The target was a MobV family relaxase from Enterobacteriaceae.

Target sequence: MYAICRVGKIKSQSQLSQAQSHNLRQRETFNADPLKTSNNEILYGSPFVRDDVNKRLEESGVKIRKDSVLCAEMILTASPEFFNTDNSFKEWKNENLNFLKNKYGENLINVIIHNDEKTPHLHAIITPIISDKNNNRLSMKEFYQ

Starting minibinder sequence: MTKEEVAAAILMIIAQGADPDDYSPEEIEEVYRSVRYVETTEDYTVYRSEDEDAVAVVVDGGPSVWKVLLSLF

Backbone model:
């Protein structure tokens, strides 16, 4: 029995648009069978992920440099044994969502669940903004040190 | 490679979002050499990638692993 966390870097507006499209793509699959309607669901945020990220970046007043990471994409999953019952699936979903909200606060922009293959996957979009009393700064390295 | 080393490499491939079936024995060994951080306690074992972008946690039937995994980020 294992659990997995993977963090990717989104460094451009183009990569952000691609991530938005990829993460929402599962909702556009054909709905021919009710047993196949288990699909992607937005657990937090809106479908407009790029706009939401850019709003957070703008409101925070951070400087965006050529080498800045605009946001992180965190992917959470586990081995199939974690999802053997509806209760274990709901517990996993709720505990991870609550942890993400508590840990990242205003930096948590979006959480989407994918239910399309062997195990569920959570996709979270997080802005790596560090806040102190005097300023905000965008730094992936400092955020995940 | 021992069975444990192969298992760690396979888990890291999965954690990185790839399919272990696409990897040769030599590529699996190379993945294992990129595993930077291994921690073992009574309740779990942790494998990390060299660049720390991927983490896998093996749980030996202990309590919820999610708090442990997410505390590493």
């Amino acid at each position: 029995m294992y659990a997995i966390c993977r963090v990717g870097k989104i460094k451009s507006q183009s990569q952000l648009s691609q991530a938005q499209s990829h993460n929402l793509r599962q909702r556009e699959t054909f709905n021919a069978d009710p047993l196949k309607t288990s699909n992607n669901e937005i657990l937090y945020g809106s479908p407009f992920v790029r706009d939401d990220v850019n709003k957070r970046l703008e409101e925070s007043g951070v400087k965006i440099r050529k080498d800045s990471v605009l946001c992180a994409e965190m992917i959470l999953t586990a081995s199939p044994e974690f999802f053997n019952t509806d209760n274990s699936f709901k517990e996993w979903k709720n505990e991870n969502l609550n942890f993400l909200k508590n840990k990242y606060g205003e930096n948590l922009i979006n959480v989407i669940i994918h239910n399309d293959e062997k195990t569920p996957h959570l996709h979270a979009i997080i802005t790596p903004i560090i806040s102190d009393k005097n300023n905000n700064r965008l730094s992936m390295k400092e955020f995940y040190q | 490679m021992t069975k444990e080393e192969v298992a760690a490499a396979i888990l890291m491939i999965i954690a990185q979002g790839a399919d272990p079936d696409d990897y040769s024995p030599e590529e699996i060994e190379e993945v294992y050499r990129s595993v930077r951080y291994v921690e073992t306690t009574e309740d779990y074992t942790v494998y990390r990638s060299e660049d720390e972008d991927a983490v896998a946690v093996v749980v030996d039937g202990g309590p919820s692993v999610w708090k442990v995994l997410l505390s590493l980020f």

All structures and binding outcomes here were predicted by computer, not measured.

## Step 1: Ala56Pro

Ala56, in the binder's third strand, lay at the edge of contact with target Ala3 and Ile4. Following Ala56Pro, the predicted complex was far less stable. No reliable pose emerged, perhaps because proline distorted a strand that paired with the target's backbone. The starting design remained the current lead.

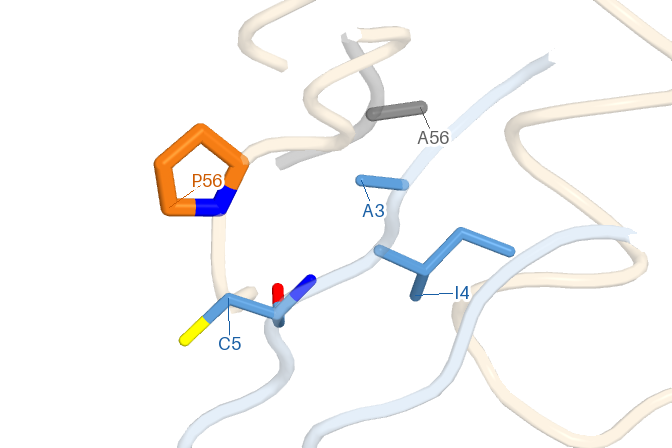
Ala56Pro laid onto the earlier pose, with the old side chain gray, the new one orange, and target Ala3, Ile4 and Cys5 blue. Each close-up shows one of several predicted models, with close polar atoms joined by dashes; only those that persist from model to model count as bonds in the text.

## Step 2: Val57Glu

Val57, next along that strand, shared a backbone hydrogen bond with target Ala3. Val57Glu was likely a setback. The binder could not be placed with confidence, possibly because charged glutamate supports a strand less well than β-branched valine.

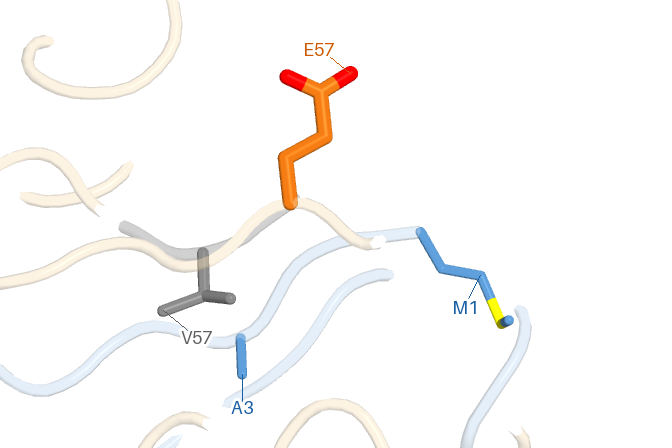
Val57Glu with target Met1 and Ala3.

## Step 3: Gln16His

Gln16, in the binder's first helix, only grazed target Arg6. Gln16His likely favored complex formation, and this variant became the current lead.

Histidine also only grazed Arg6, so its own contacts did not explain the gain. Elsewhere, the strand pairing shifted: binder Ala54 and Ala56 now bonded to the backbone of target Val7 and Cys5, in place of Asp53 and Val55. Asp53 settled against target Arg6, Val7 and Gly8.

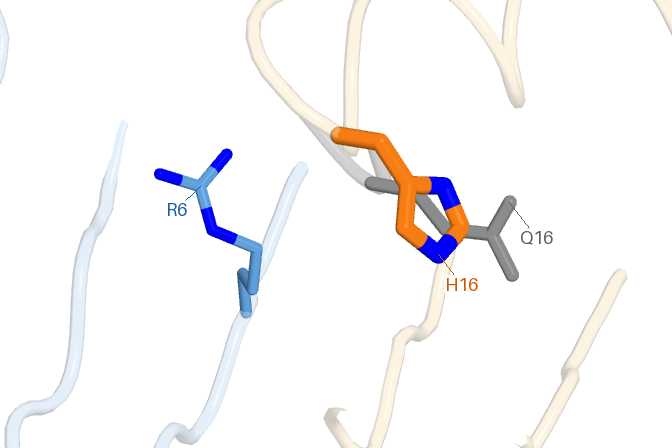
Gln16His with target Arg6.

## Step 4: Asp53Leu

Besides that packing, Asp53, in the loop before the third strand, formed a salt bridge with target Arg6. Following Asp53Leu, the modelled complex was less stable than with the current lead. Leucine made a backbone hydrogen bond to target Val7 but lost the packing and the bridge, suggesting that the negative charge mattered.

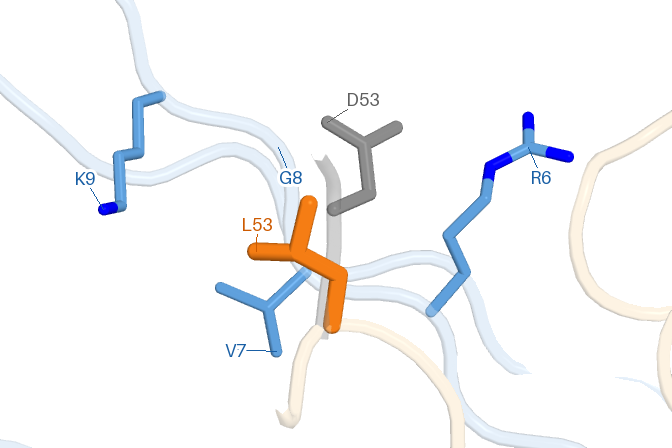
Asp53Leu with target Arg6, Val7, Gly8 and Lys9.

## Step 5: Val59Ile

Val59, late in the third strand, lightly touched target Met1 and Tyr2. Val59Ile was likely a change for the worse. Isoleucine packed against both and against target Phe82, and bonded to the Met1 backbone. However, binder Asp53 and Ala54 lost contacts at the strand's other end, which may have outweighed the local gain.

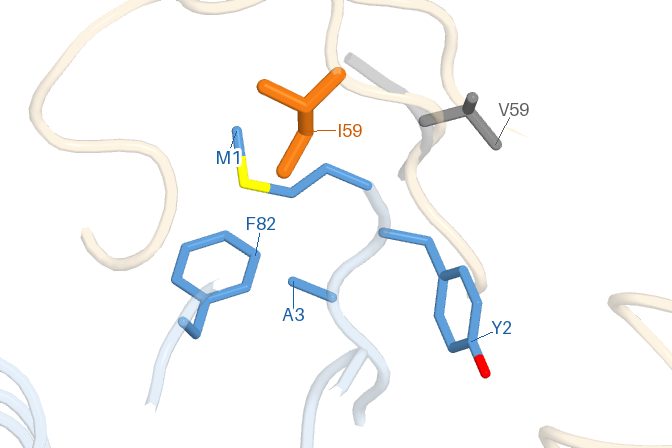
Val59Ile with target Met1, Tyr2, Ala3 and Phe82.

## Step 6: Ala15Leu

Ala15, in the first helix, rested on target Ile4 and hydrogen-bonded through its backbone to target Arg6. Ala15Leu was predicted to strongly disfavor complex formation. No dependable bound arrangement was found, and the helix probably sat too close to the target here to accommodate leucine.

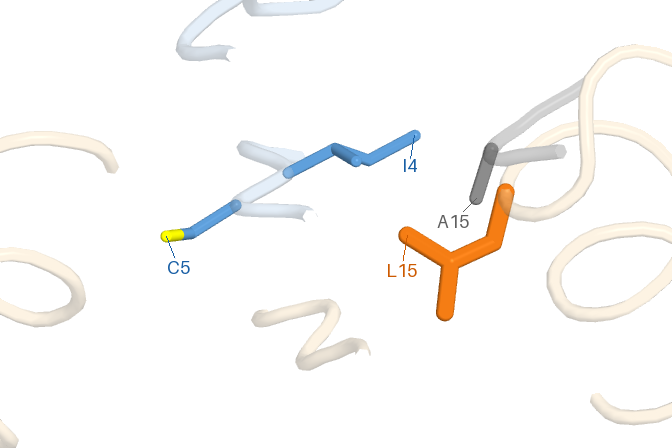
Ala15Leu with target Ile4 and Cys5.

## Step 7: Asp53Ala

Asp53Ala removed the loop carboxylate that paired with target Arg6. After this substitution, the computed complex was less stable. Alanine only brushed target Cys5, Arg6 and Val7. Since a small side chain also fell short, the lost charge seemed a better explanation for step 4 than leucine's bulk.

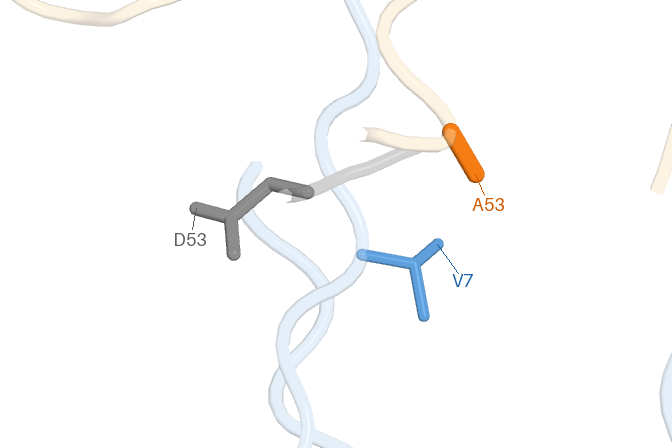
Asp53Ala with target Val7, the old binder laid onto the new pose.

## Step 8: Leu11Ala

Leu11, in the first helix, packed against target Tyr2. Leu11Ala was likely a setback. Alanine contacted target Tyr2 and Ile4, as did binder Ile14, and binder Asp19 gained a salt bridge to target Lys118. Asp53 lost its packing, however, so the smaller side chain may have let the binder settle less favorably.

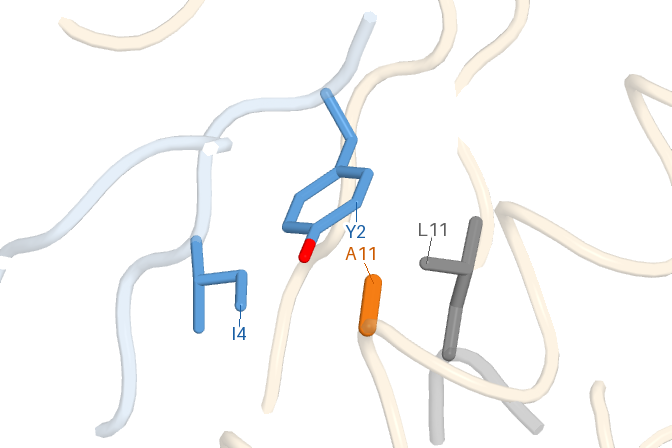
Leu11Ala with target Tyr2 and Ile4.

## Step 9: Leu11Gly

Leu11Gly removed the whole side chain that lay against target Tyr2. It likely disfavored complex formation by a wide margin. Glycine scarcely reached target Tyr2 and Ile4, and Asp53 again lost its packing, although other contacts formed. Glycine offers little nonpolar surface and tends to weaken helices, which could explain why it fared worse than alanine.

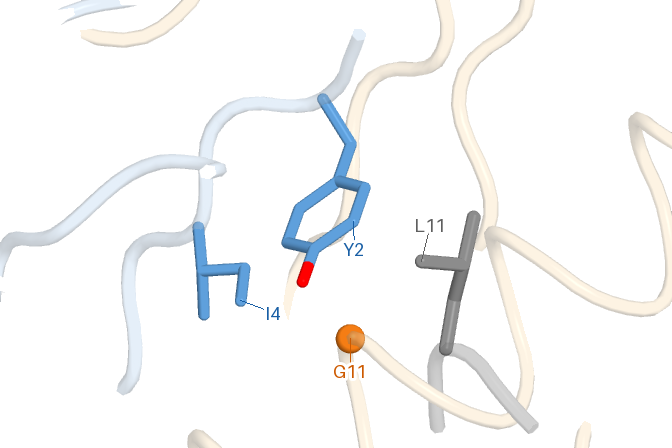
Leu11Gly with target Tyr2 and Ile4.

## Step 10: Leu11Val

Leu11Val put a shorter, branched side chain at the same contact with target Tyr2. The resulting complex was predicted to be less stable. Valine still packed against Tyr2 and binder Ile14 gained contacts, but Asp53 traded its packing for a backbone bond. All three substitutions suggested that leucine's reach helped position the binder, and Leu11 stayed.

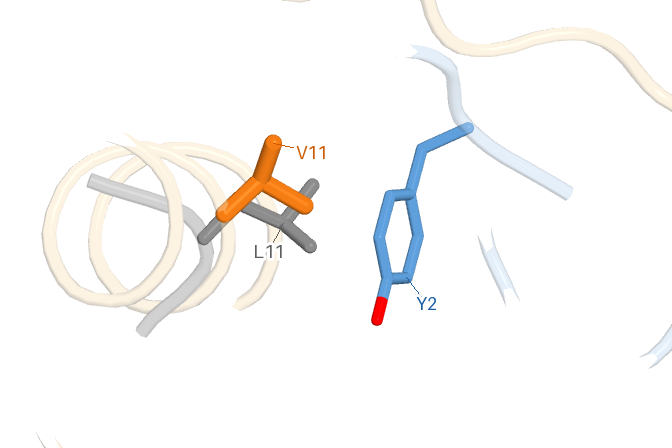
Leu11Val with target Tyr2.

## Step 11: Ala56Pro with His16

In the current lead, unlike in step 1, Ala56 shared a backbone hydrogen bond with target Cys5. Here Ala56Pro was likely a major setback. Again no trustworthy pose appeared. Proline lacks an amide hydrogen and constrains the backbone, so it probably suited neither strand alignment.

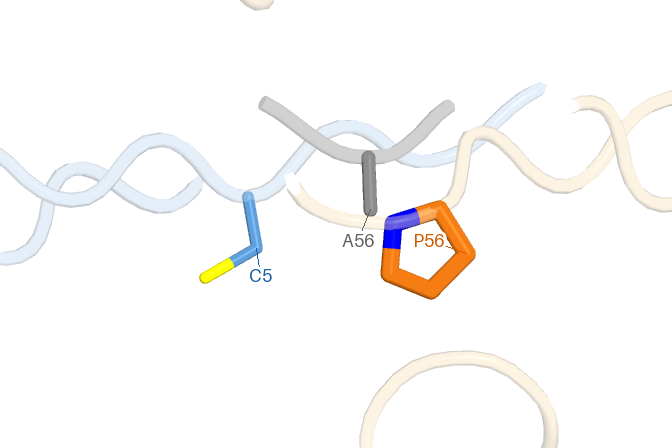
Ala56Pro with target Cys5.

## Step 12: Ala56Ser

Ala56Ser added a hydroxyl to the same strand residue, the backbone partner of target Cys5. It was predicted to greatly disfavor complex formation. The binder had no well-defined placement. Serine can make the same backbone bonds as alanine, so the contacts did not explain so large a loss.

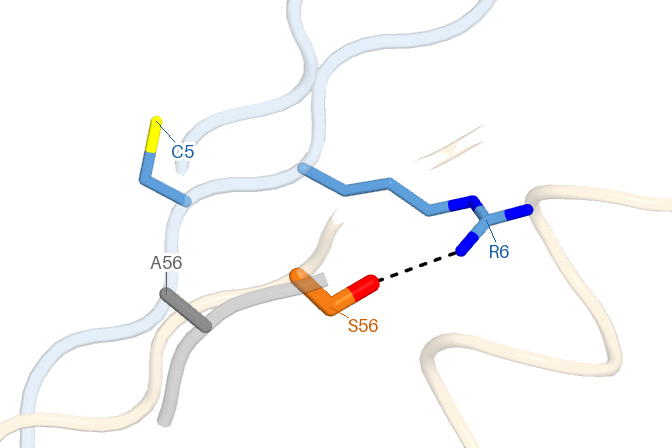
Ala56Ser with target Cys5 and Arg6.

## Step 13: Asp53Ser

Asp53Ser placed a neutral, polar side chain where aspartate had bridged to target Arg6. Following the substitution, the modelled complex was less stable. Serine bonded to the backbone of target Val7 and binder Val55 to that of Cys5, as in the starting alignment. Polarity alone apparently could not replace the charge, and Asp53 was retained.

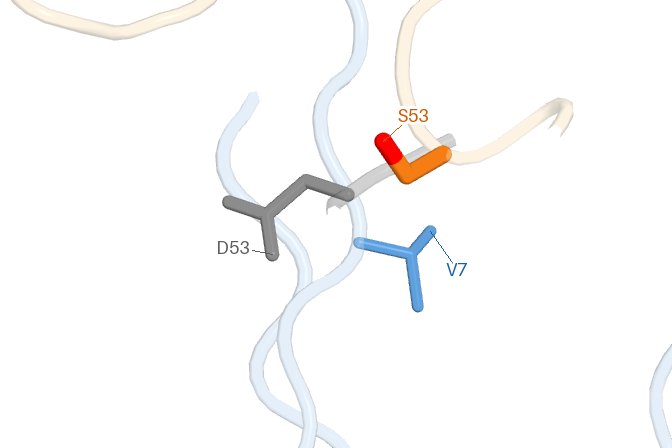
Asp53Ser with target Val7, the old binder laid onto the new pose.

## Step 14: Ala56Asp

Ala56Asp brought a negative charge to the strand position paired with target Cys5. It was likely an improvement, and it joined His16 in the current lead.

Asp56 formed a salt bridge with target Arg6, while Asp53 gave up its packing there. Binder His16 gained a hydrogen bond to Arg6, Ile14 packed against target Ile4, and Glu52 made a backbone hydrogen bond with target Lys9. The strand had shifted again, pairing Val55 with target Val7. A charge that neither proline nor serine could supply may have anchored this alignment.

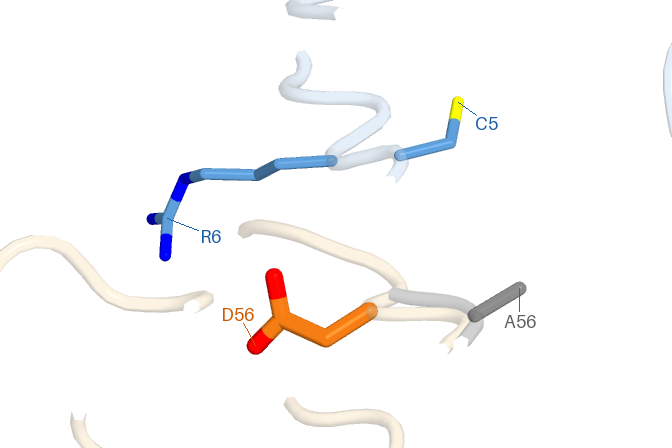
Ala56Asp with target Cys5 and Arg6, the old binder laid onto the new pose.

## Step 15: Ile13Leu

Ile13, in the first helix, had no consistent contact with the target. Ile13Leu likely left complex formation essentially unaffected, and it was not carried forward. Leucine made no lasting contact either, though Asp56 gained packing against target Arg6. A conservative swap outside the interface plausibly mattered little.

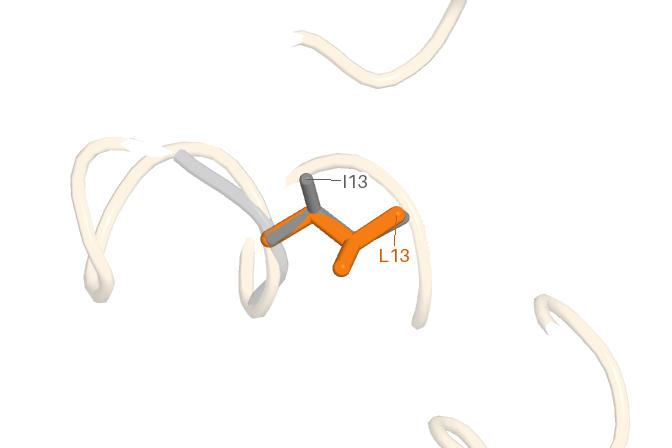
Ile13Leu, with no target residue near enough to be drawn.

## Step 16: Val55Lys

Val55, in the third strand, was hydrogen-bonded backbone to backbone with target Val7. Following Val55Lys, the predicted complex was much less stable. No convincing pose remained. Lysine may have weakened the strand or been repelled by the target stretch carrying Arg6 and Lys9.

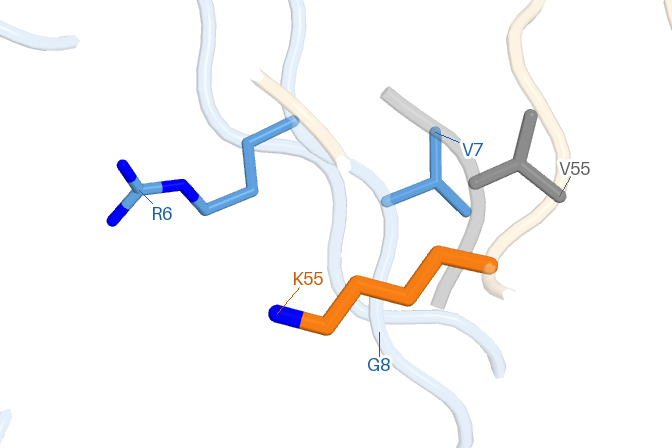
Val55Lys with target Arg6, Val7 and Gly8.

## Step 17: Lys67Ile

Lys67, in the binder's third helix, made marginal contact with target Glu95. Lys67Ile was likely a setback. Isoleucine found no steady partner, and binder Val58 lost its packing against target Ile4. The lysine's charge probably complemented this acidic part of the target even without close contact.

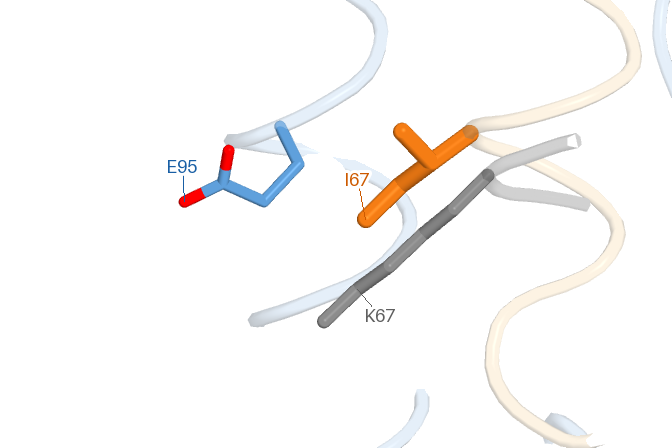
Lys67Ile with target Glu95.

## Step 18: Asp60Ala

Asp60, at the end of the third strand, just reached target Met1 and Tyr2. Asp60Ala likely favored complex formation strongly, and it was kept.

Alanine touched those residues just as lightly, and the only new contact was between binder Phe73 and target Phe99. Removing a charge beside largely nonpolar residues may have lowered the cost of shedding water, but the contacts alone did not explain the size of the gain.

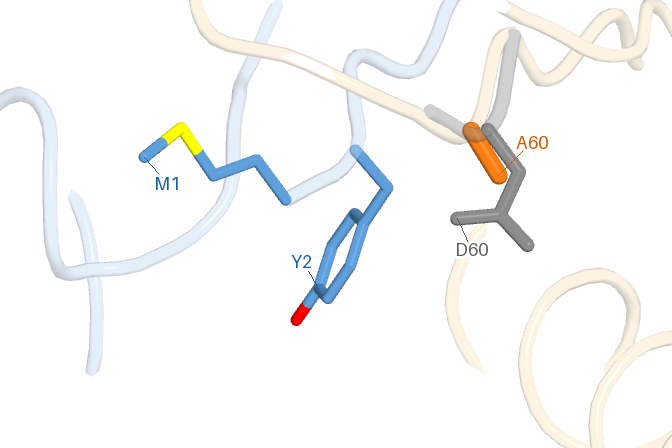
Asp60Ala with target Met1 and Tyr2.

## The final design and what the target favored

The best design combined Gln16His, Ala56Asp and Asp60Ala, and was predicted to bind far better than the start.

Final sequence: MTKEEVAAAILMIIAHGADPDDYSPEEIEEVYRSVRYVETTEDYTVYRSEDEDAVDVVVAGGPSVWKVLLSLF

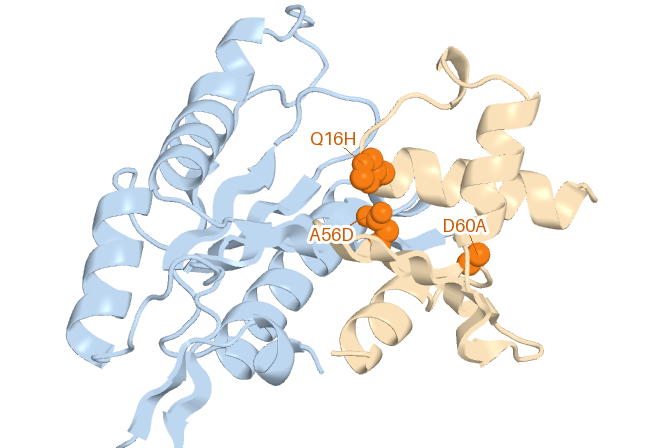
The final complex, with the target pale blue, the binder pale orange, and the substituted His16, Asp56 and Ala60 side chains as orange spheres.

The predictions favored a binder strand paired with the target's N-terminal stretch. In the confidently modelled final interface, binder Asp53, Val55, Val57, Val59 and Gly61 made backbone bonds to target Lys9, Val7, Cys5, Ala3 and Met1, respectively. Valine was preferred at 55, 57 and 59 over the one alternative tried at each.

Nonpolar side chains flanked this pairing. In the first helix, the predictions favored a long leucine at 11 against target Tyr2 and a small alanine at 15 against Ile4, which binder Ile14 and Val58 also covered. Binder Val65, Trp66, Leu69, Leu70 and Phe73 covered a surface including target Ala3, Cys5, Met74, Leu76, Phe82, Trp92 and Phe99, although these binder positions were never varied.

The preferred charges complemented the target: acidic Asp56 at target Arg6, with His16 packed alongside, Asp53 at target Lys11 in the final alignment, and basic Lys67 at target Glu91. Position 60 did better with neutral alanine than with aspartate. The predictions argued against proline or serine at 56, lysine at 55, glutamate at 57, added bulk at 15 or 59, a smaller residue at 11, and loss of the charge at 53 or 67.